The target is a polyketide cyclase from Acidimicrobium sp.

Target sequence: MAHYVTTVPSSKTPEEAFAYMSDIRNFALWDKGIKKIDQVVGDGAGVGSGYDITVKGFGGKDSVFRYVTLECDSPTNVLVKGKNWMFTSVDRVTITPTATGCDVTYDAVLTANLVVWPMNIWLGTVFDKVGAVATRGLKKVLA

Starting minibinder: NIYKLFVKYVKRMIKVAKRMTDDLERAYELVLFLLELVEAVEEAYAKVGNDKAIIKAFEGLKKQLRALKKELKKKIKKQKQ

Backbone model:
Amino acid sequence: MAHYVTTVPSSKTPEEAFAYMSDIRNFALWDKGIKKIDQVVGDGAGVGSGYDITVKGFGGKDSVFRYVTLECDSPTNVLVKGKNWMFTSVDRVTITPTATGCDVTYDAVLTANLVVWPMNIWLGTVFDKVGAVATRGLKKVLA
Amino acid sequence: NIYKLFVKYVKRMIKVAKRMTDDLERAYELVLFLLELVEAVEEAYAKVGNDKAIIKAFEGLKKQLRALKKELKKKIKKQKQ
């Protein structure tokens, strides 16, 4: 599996940061790996919200992950789980108040599914650079 | 040796991709994943090892995966015609 965790400071209130991050359609604004997001269940944030997220996959081929919001606890916690046939992603956003706004923690775990399960040992070697790019995007939108 | 184990598993996955005759799109996705993974693991190995058999094994895997990538792309294009 691959695991990426980053914490980004924000001048936004916890409520403002939560409103931005819990609407998963906004992920396209900071994650350059995302080509587009189509909401397929619900309208906006909330538990049970469903999205088809098209990413720039391996070799530049588009790949679509189906994501569902599993937890959406204003203003502190959003949990989403996304899948395609090879991989499952579990992503958590945690928001912690600070004296000047909040800290936003993005915690992503990518797992190779049963078909490619042994590759979990090496999956991190592909994922490391993606995390650094995502951190820079988060810093810009949450500043 | 973790790198010898990696080579073994990639060889297995190449065989899986060749047998996925009923889903060429998924076979193609698997091959693309394996190519990027081999390149990343090869880069990591270059920092810590110099076993010529392992280096040659990485080159062999890339050659097989690139050939299979081209074959699958042609088959997918023909299937859509």

All structures and binding effects here come from computation rather than measurement.

## Design 1: F6W, R26F, L32W

Per the model, binding after F6W, R26F and L32W falls far below that of the starting binder, the running best. Originally, binder F6 rests against target W122, R26 against W85, and L32 against F58 and K61. The variant has no reliable placement on the target. Added aromatic bulk may crowd the interface, but no single swap can be blamed.

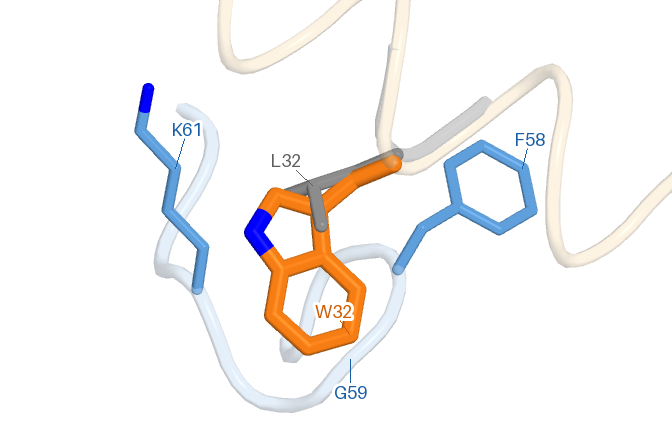
L32W near target F58, G59 and K61, with the old side chain gray, the new one orange and target residues blue. In every panel, a dashed line is a polar contact in that particular model; some don't hold up in repeat predictions, and the text doesn't count them.

## Design 2: E29D

Versus the running best, E29D is predicted to bind about equally well. In binder helix 2, E29 lies against target K61 and hydrogen-bonds to W85. The shorter aspartate trades these for a salt bridge with K61, while binder M13 settles against target V116. Gains and losses may cancel, and the swap is not kept.

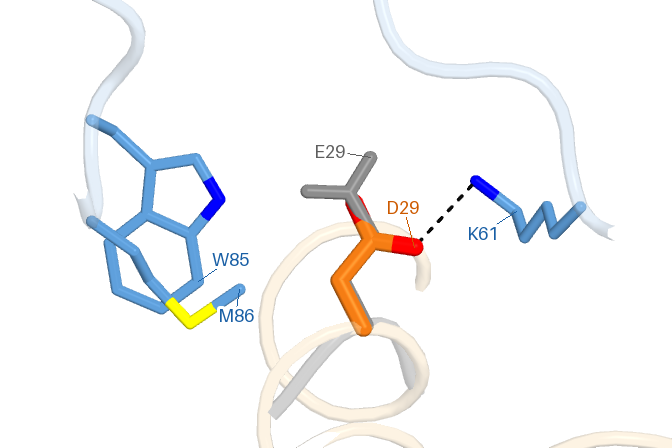
E29D with target K61, W85 and M86.

## Design 3: L5M

The L5M variant's predicted affinity sinks below the running best. L5, in binder helix 1, leans on target W122, which methionine only grazes. Binder E36 also loses its hydrogen bond to the target's G59 backbone. Branched leucine may fit the indole ring better than a flexible chain does.

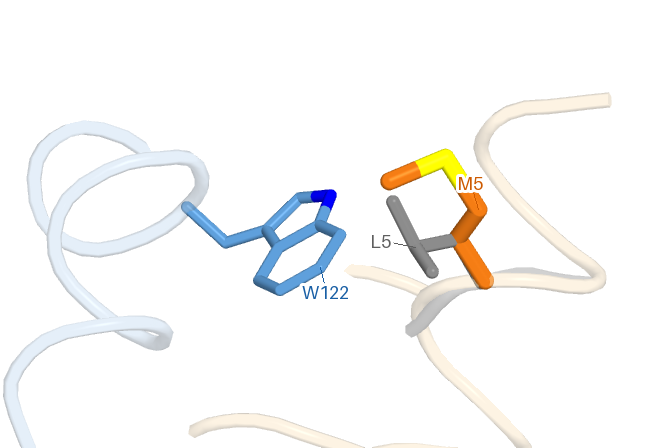
L5M beside target W122.

## Design 4: M13L

The computed affinity conferred by M13L exceeds that of the running best. In binder helix 1, M13 only brushes target V115, V116 and M119, whereas leucine sits firmly against V116 and M119. Binder V41 also gains contact with target T125. Leucine's compact shape probably suits this nonpolar patch, and the design becomes the running best.

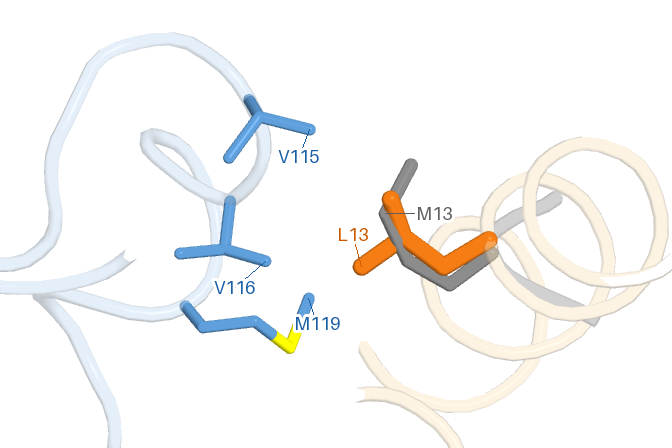
M13L with target V115, V116 and M119.

## Design 5: L32F

Applied to the running best, L32F is predicted to be strongly detrimental to binding. Binder L32 touches target F58, G59 and K61, and phenylalanine keeps only F58 and G59. Binder Y28 and E29 also stop nestling against K61, E29 shifts toward target S63, W85 and M86, and E36 loses its bond to G59. The rigid ring seems to disturb the fit around K61.

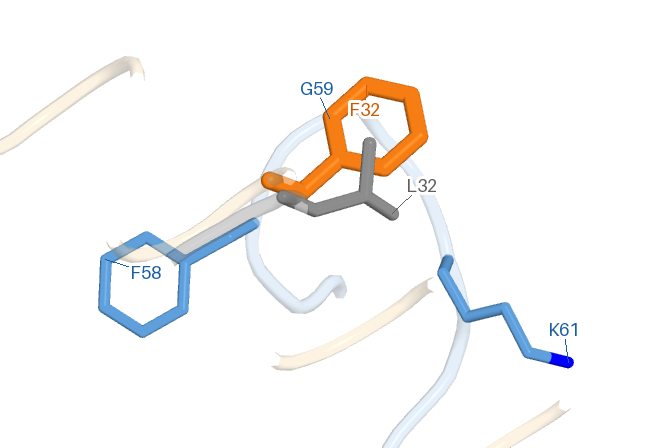
L32F with target F58, G59 and K61.

## Design 6: F33R

Per the model, F33R moves binding sharply downward from the running best. F33, in binder helix 2, fills a hydrophobic pocket of target F58, M86, F87, V116, M119 and L123. With arginine, no dependable bound arrangement emerges, probably because burying a charge among these side chains is costly.

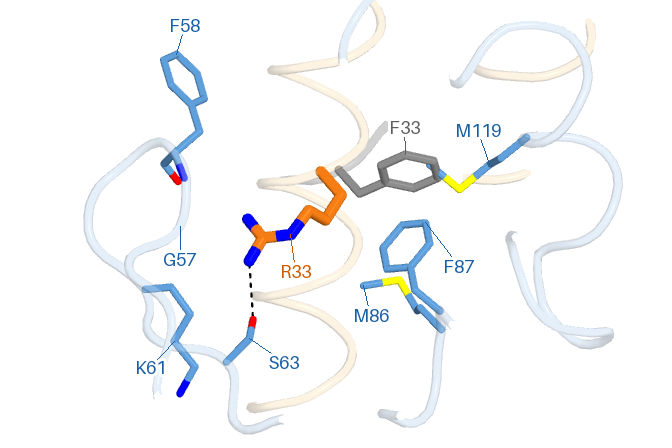
F33R with target residues including F58, M86, F87 and M119.

## Design 7: L5V, L32Q, F33M

Versus the running best, the combination of L5V, L32Q and F33M is predicted to bind far worse. Binder V5 no longer reaches target W122, Q32 keeps F58 but loses G59 and K61, and M33 gives up V116 and L123. Each swap thins the nonpolar contact, so their shares in the loss cannot be separated here.

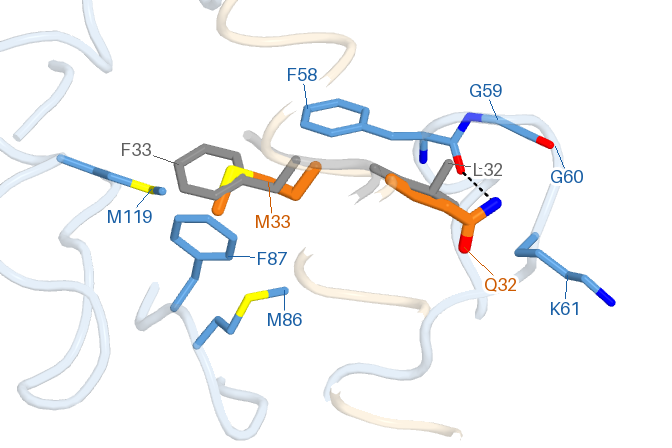
F33M and L32Q with target residues including F58, K61, M86 and F87.

## Design 8: I2K, Y28D, L37F

With I2K, Y28D and L37F, predicted affinity drops far below the running best. Binder I2 lies against target I121 and W122, while lysine only skims W122. D28 replaces tyrosine's contact with target K61 by a salt bridge, and F37 adds target L123 and V126 to M119 and W122. However, binder F33 loses L123, so the larger neighbour may be intruding on its pocket, though no swap is isolated.

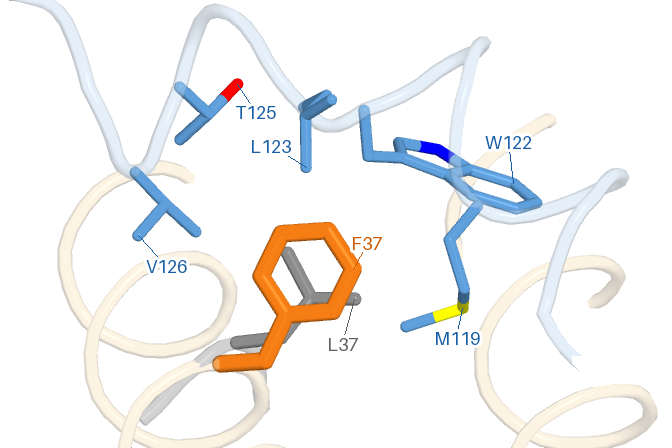
L37F with target M119, W122, L123, T125 and V126.

## Design 9: L13E, F33L, L37E

The modelled affinity conferred by L13E, F33L and L37E trails that of the running best by a wide margin. All three binder positions meet target M119 in the running best, and the variant cannot be placed with confidence. Acids facing a hydrophobic surface and a smaller residue in the pocket are all plausible causes.

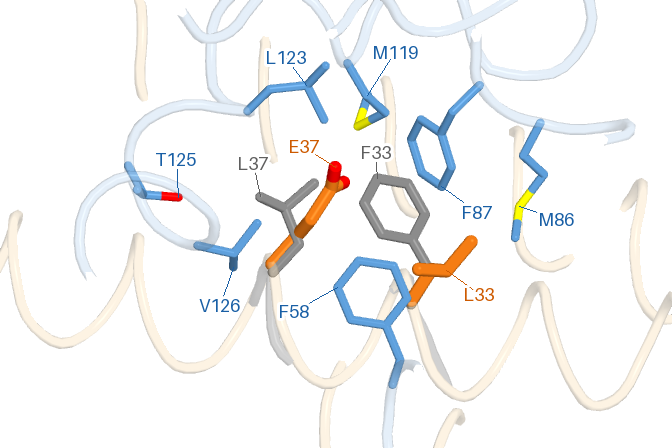
F33L and L37E laid onto the earlier design's pose, near target F58, M119, L123 and V126.

## Design 10: Y9Q, Y28E, A44R

Together, Y9Q, Y28E and A44R are predicted to be beneficial for binding. Binder Q9 keeps tyrosine's contacts with target P118 and M119 but releases W122, which binder Y3 now touches. E28 still lies along target K61 and adds a salt bridge to it. Where A44 had no lasting contact, arginine reaches target T125 and pairs with D128. Complementary charges at the edges may explain the gain, but the credit belongs to the set. All three swaps join M13L in the running best.

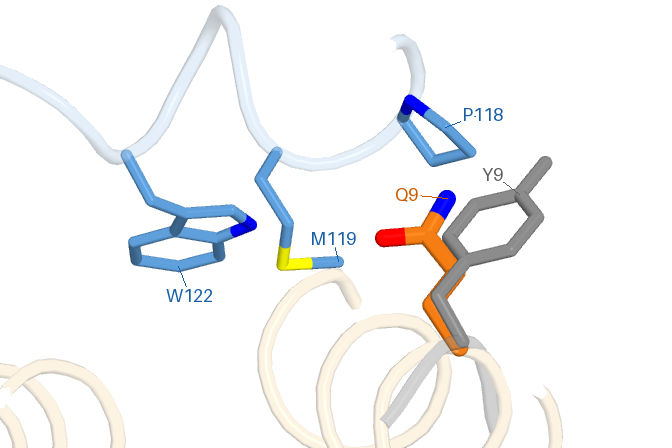
Y9Q with target P118, M119 and W122.

## Design 11: Y45F

Per the model, Y45F moves binding neither up nor down appreciably from the running best. Neither residue at this spot in binder helix 2 holds a contact with the target, so removing the hydroxyl probably matters little. Y45 stays.

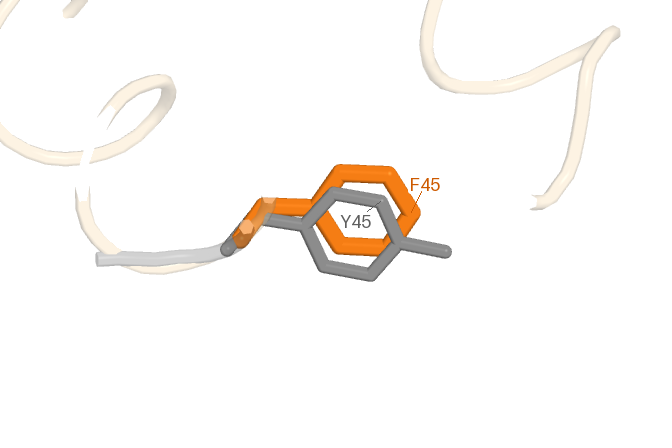
Y45F, with no target residue close enough to be drawn.

## Design 12: E29V

Versus the running best, E29V is expected to bind worse. Valine still touches target K61 and W85 but cannot make glutamate's hydrogen bond to W85, and binder L30 slips off W85 and M86. Since aspartate was tolerated in an earlier background without that bond, the acidic character near K61 may matter more than the bond itself.

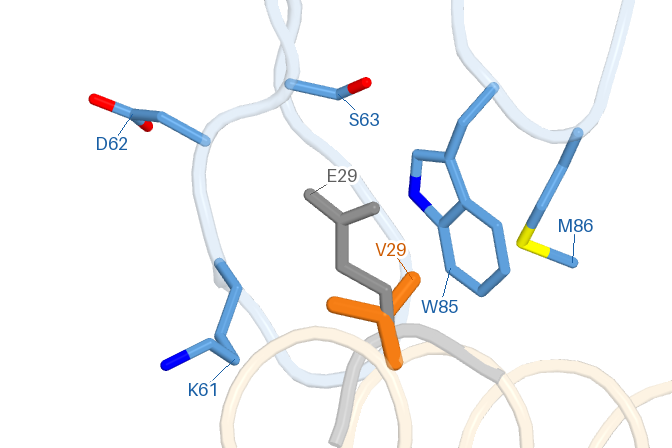
E29V with target K61, D62, S63, W85 and M86.

## Design 13: M20N, F33Y, R44Y

The predicted affinity of the M20N, F33Y and R44Y variant sinks far below the running best. In the binder's loop, N20 loses methionine's contact with target W85. Y33 gives up target M86 and V116, and Y44 forfeits both T125 and the D128 salt bridge. With the pocket and both edges weakened, the cause may be shared.

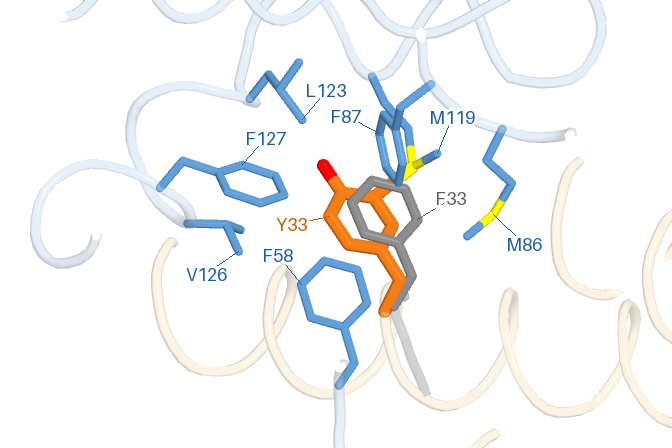
F33Y with target residues including F58, M86, F87 and L123.

## Design 14: R26D, L30R, F33L

The computed affinity conferred by R26D, L30R and F33L falls well short of the running best. Binder R26 and L30 normally cover target W85, with L30 also meeting M86 beside the F33 pocket. The model finds no convincing complex for the variant. A short acid, a charge against M86 and an underfilled pocket could each contribute.

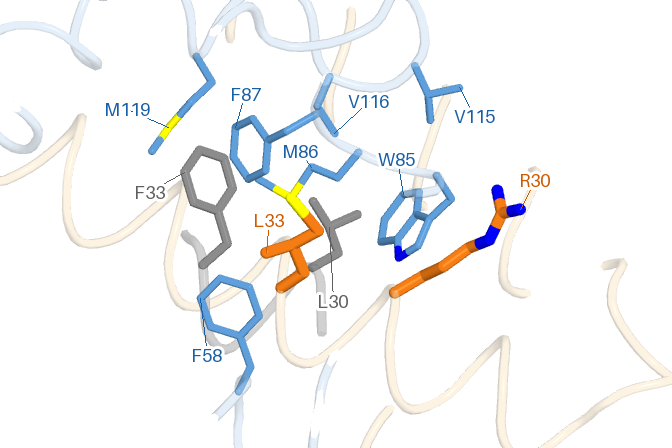
F33L and L30R with target residues including F58, W85, M86 and F87.

## Design 15: L30E

Applied to the running best, L30E is predicted to be very harmful to binding. Glutamate keeps target W85 but exchanges M86 for V116, and the distant salt bridge from binder R44 to target D128 disappears. A carboxylate among these nonpolar residues probably sheds water without finding a charged partner.

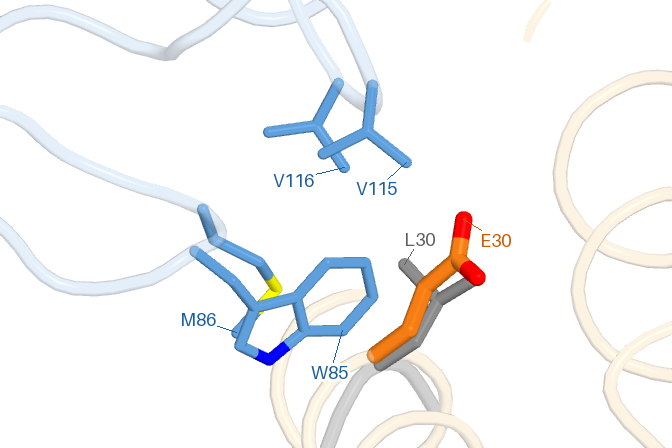
L30E with target W85, M86, V115 and V116.

## Design 16: F33M

Per the model, F33M alone takes binding far below the running best. Methionine retains target F58, M86 and V116 but loses F87, M119 and L123. A new hydrogen bond from binder Q9 to target W122 does not compensate. Hydrophobicity alone appears insufficient, and the pocket seems to need a broad, flat ring.

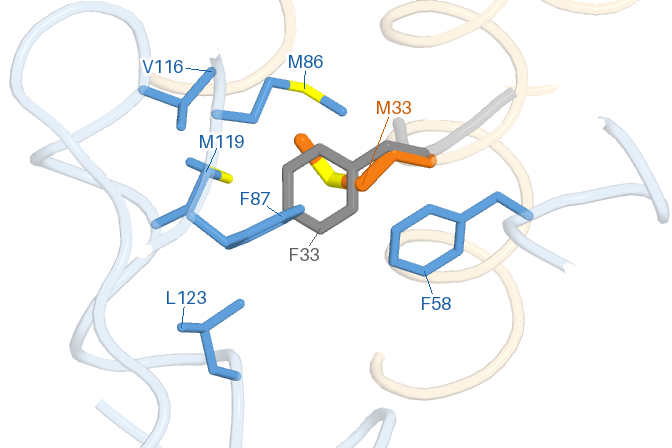
F33M with target F58, M86, F87, V116, M119 and L123.

## Design 17: L30Y

Versus the running best, L30Y is predicted to bind worse. Tyrosine keeps target W85, reaches V115 and V116, and hydrogen-bonds to the V115 backbone, but loses M86. Glutamate lost M86 too, suggesting that leucine's fit against W85 and M86 is worth more than these additions.

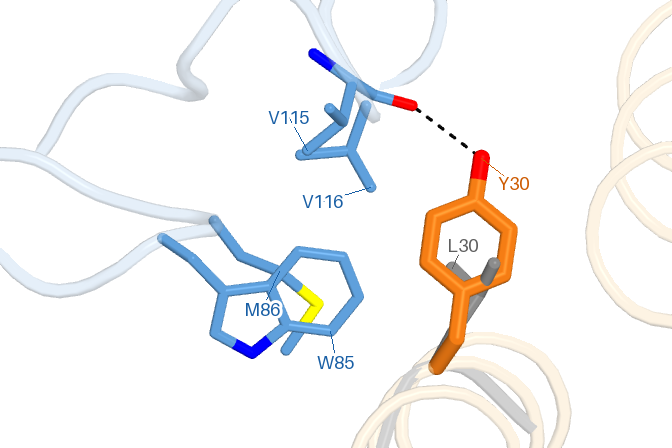
L30Y with target W85, M86, V115 and V116.

## Design 18: F33Y

With F33Y alone, predicted affinity lands far beneath the running best. Tyrosine holds target F58, F87, M119 and L123 but loses M86 and V116. Binder Q9 and R44 gain hydrogen bonds, while E36 loses its bond to target G59. The pocket apparently accommodates even an added hydroxyl poorly.

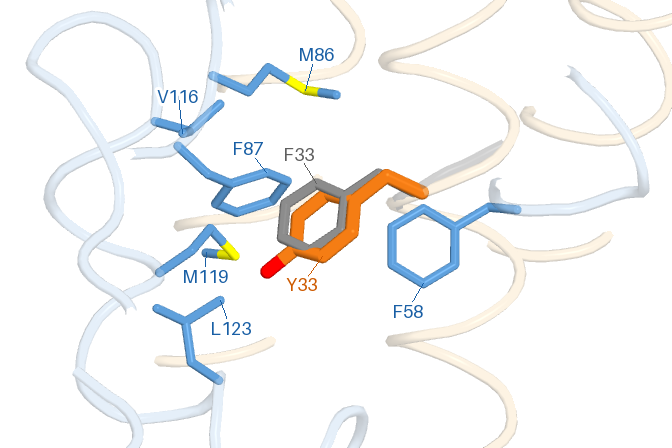
F33Y with target F58, M86, F87, V116, M119 and L123.

## Design 19: L32I, E36A, L37E

The modelled affinity conferred by L32I, E36A and L37E lags far behind the running best. Binder I32 loses target G59, and A36 still touches F58 but cannot hydrogen-bond to the G59 backbone. E37 loses target M119 and puts a charge against W122 and V126, while binder F33 loses V116. Any of these could contribute.

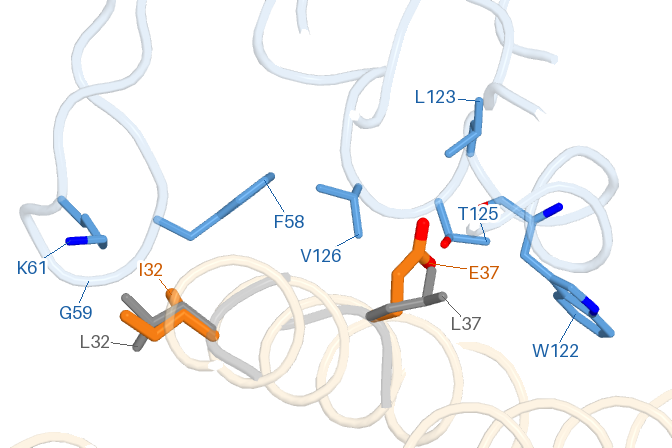
L37E and L32I with target residues including F58, G59, W122 and V126.

## What the target wants

The overall best is design 10, which carries Y9Q, M13L, Y28E and A44R. It is predicted to bind far better than the start, with a confidently modelled interface.

Final sequence: NIYKLFVKQVKRLIKVAKRMTDDLERAEELVLFLLELVEAVEERYAKVGNDKAIIKAFEGLKKQLRALKKELKKKIKKQKQ

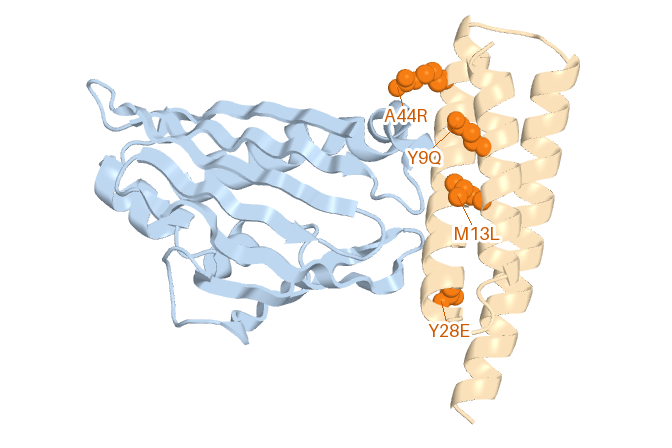
The final complex, with the target pale blue, the binder pale orange and side chains that differ from the start as orange spheres.

The predictions favor a closely fitted hydrophobic centre built on phenylalanine at binder position 33, in the pocket of target F58, M86, F87, V116, M119 and L123. Arginine, methionine and tyrosine each fare far worse there. Around it, they favor leucine at binder position 13 against target V116 and M119, at 30 against W85 and M86, at 32 against F58, G59 and K61, and at 5 near W122. Binder L37, against target M119, W122 and V126, also seems worth keeping, though it is changed only alongside other swaps.

At the edges, the predictions favor an acid at binder position 29 beside target K61, and the best design keeps E36 bonded to the target's G59 backbone. Binder E28 paired with target K61, R44 paired with D128, and Q9 beside P118 and M119 are supported as a group.

The predictions argue against charges on the hydrophobic face, larger rings at binder positions 30 and 32, and trading a snug nonpolar fit for extra hydrogen bonds.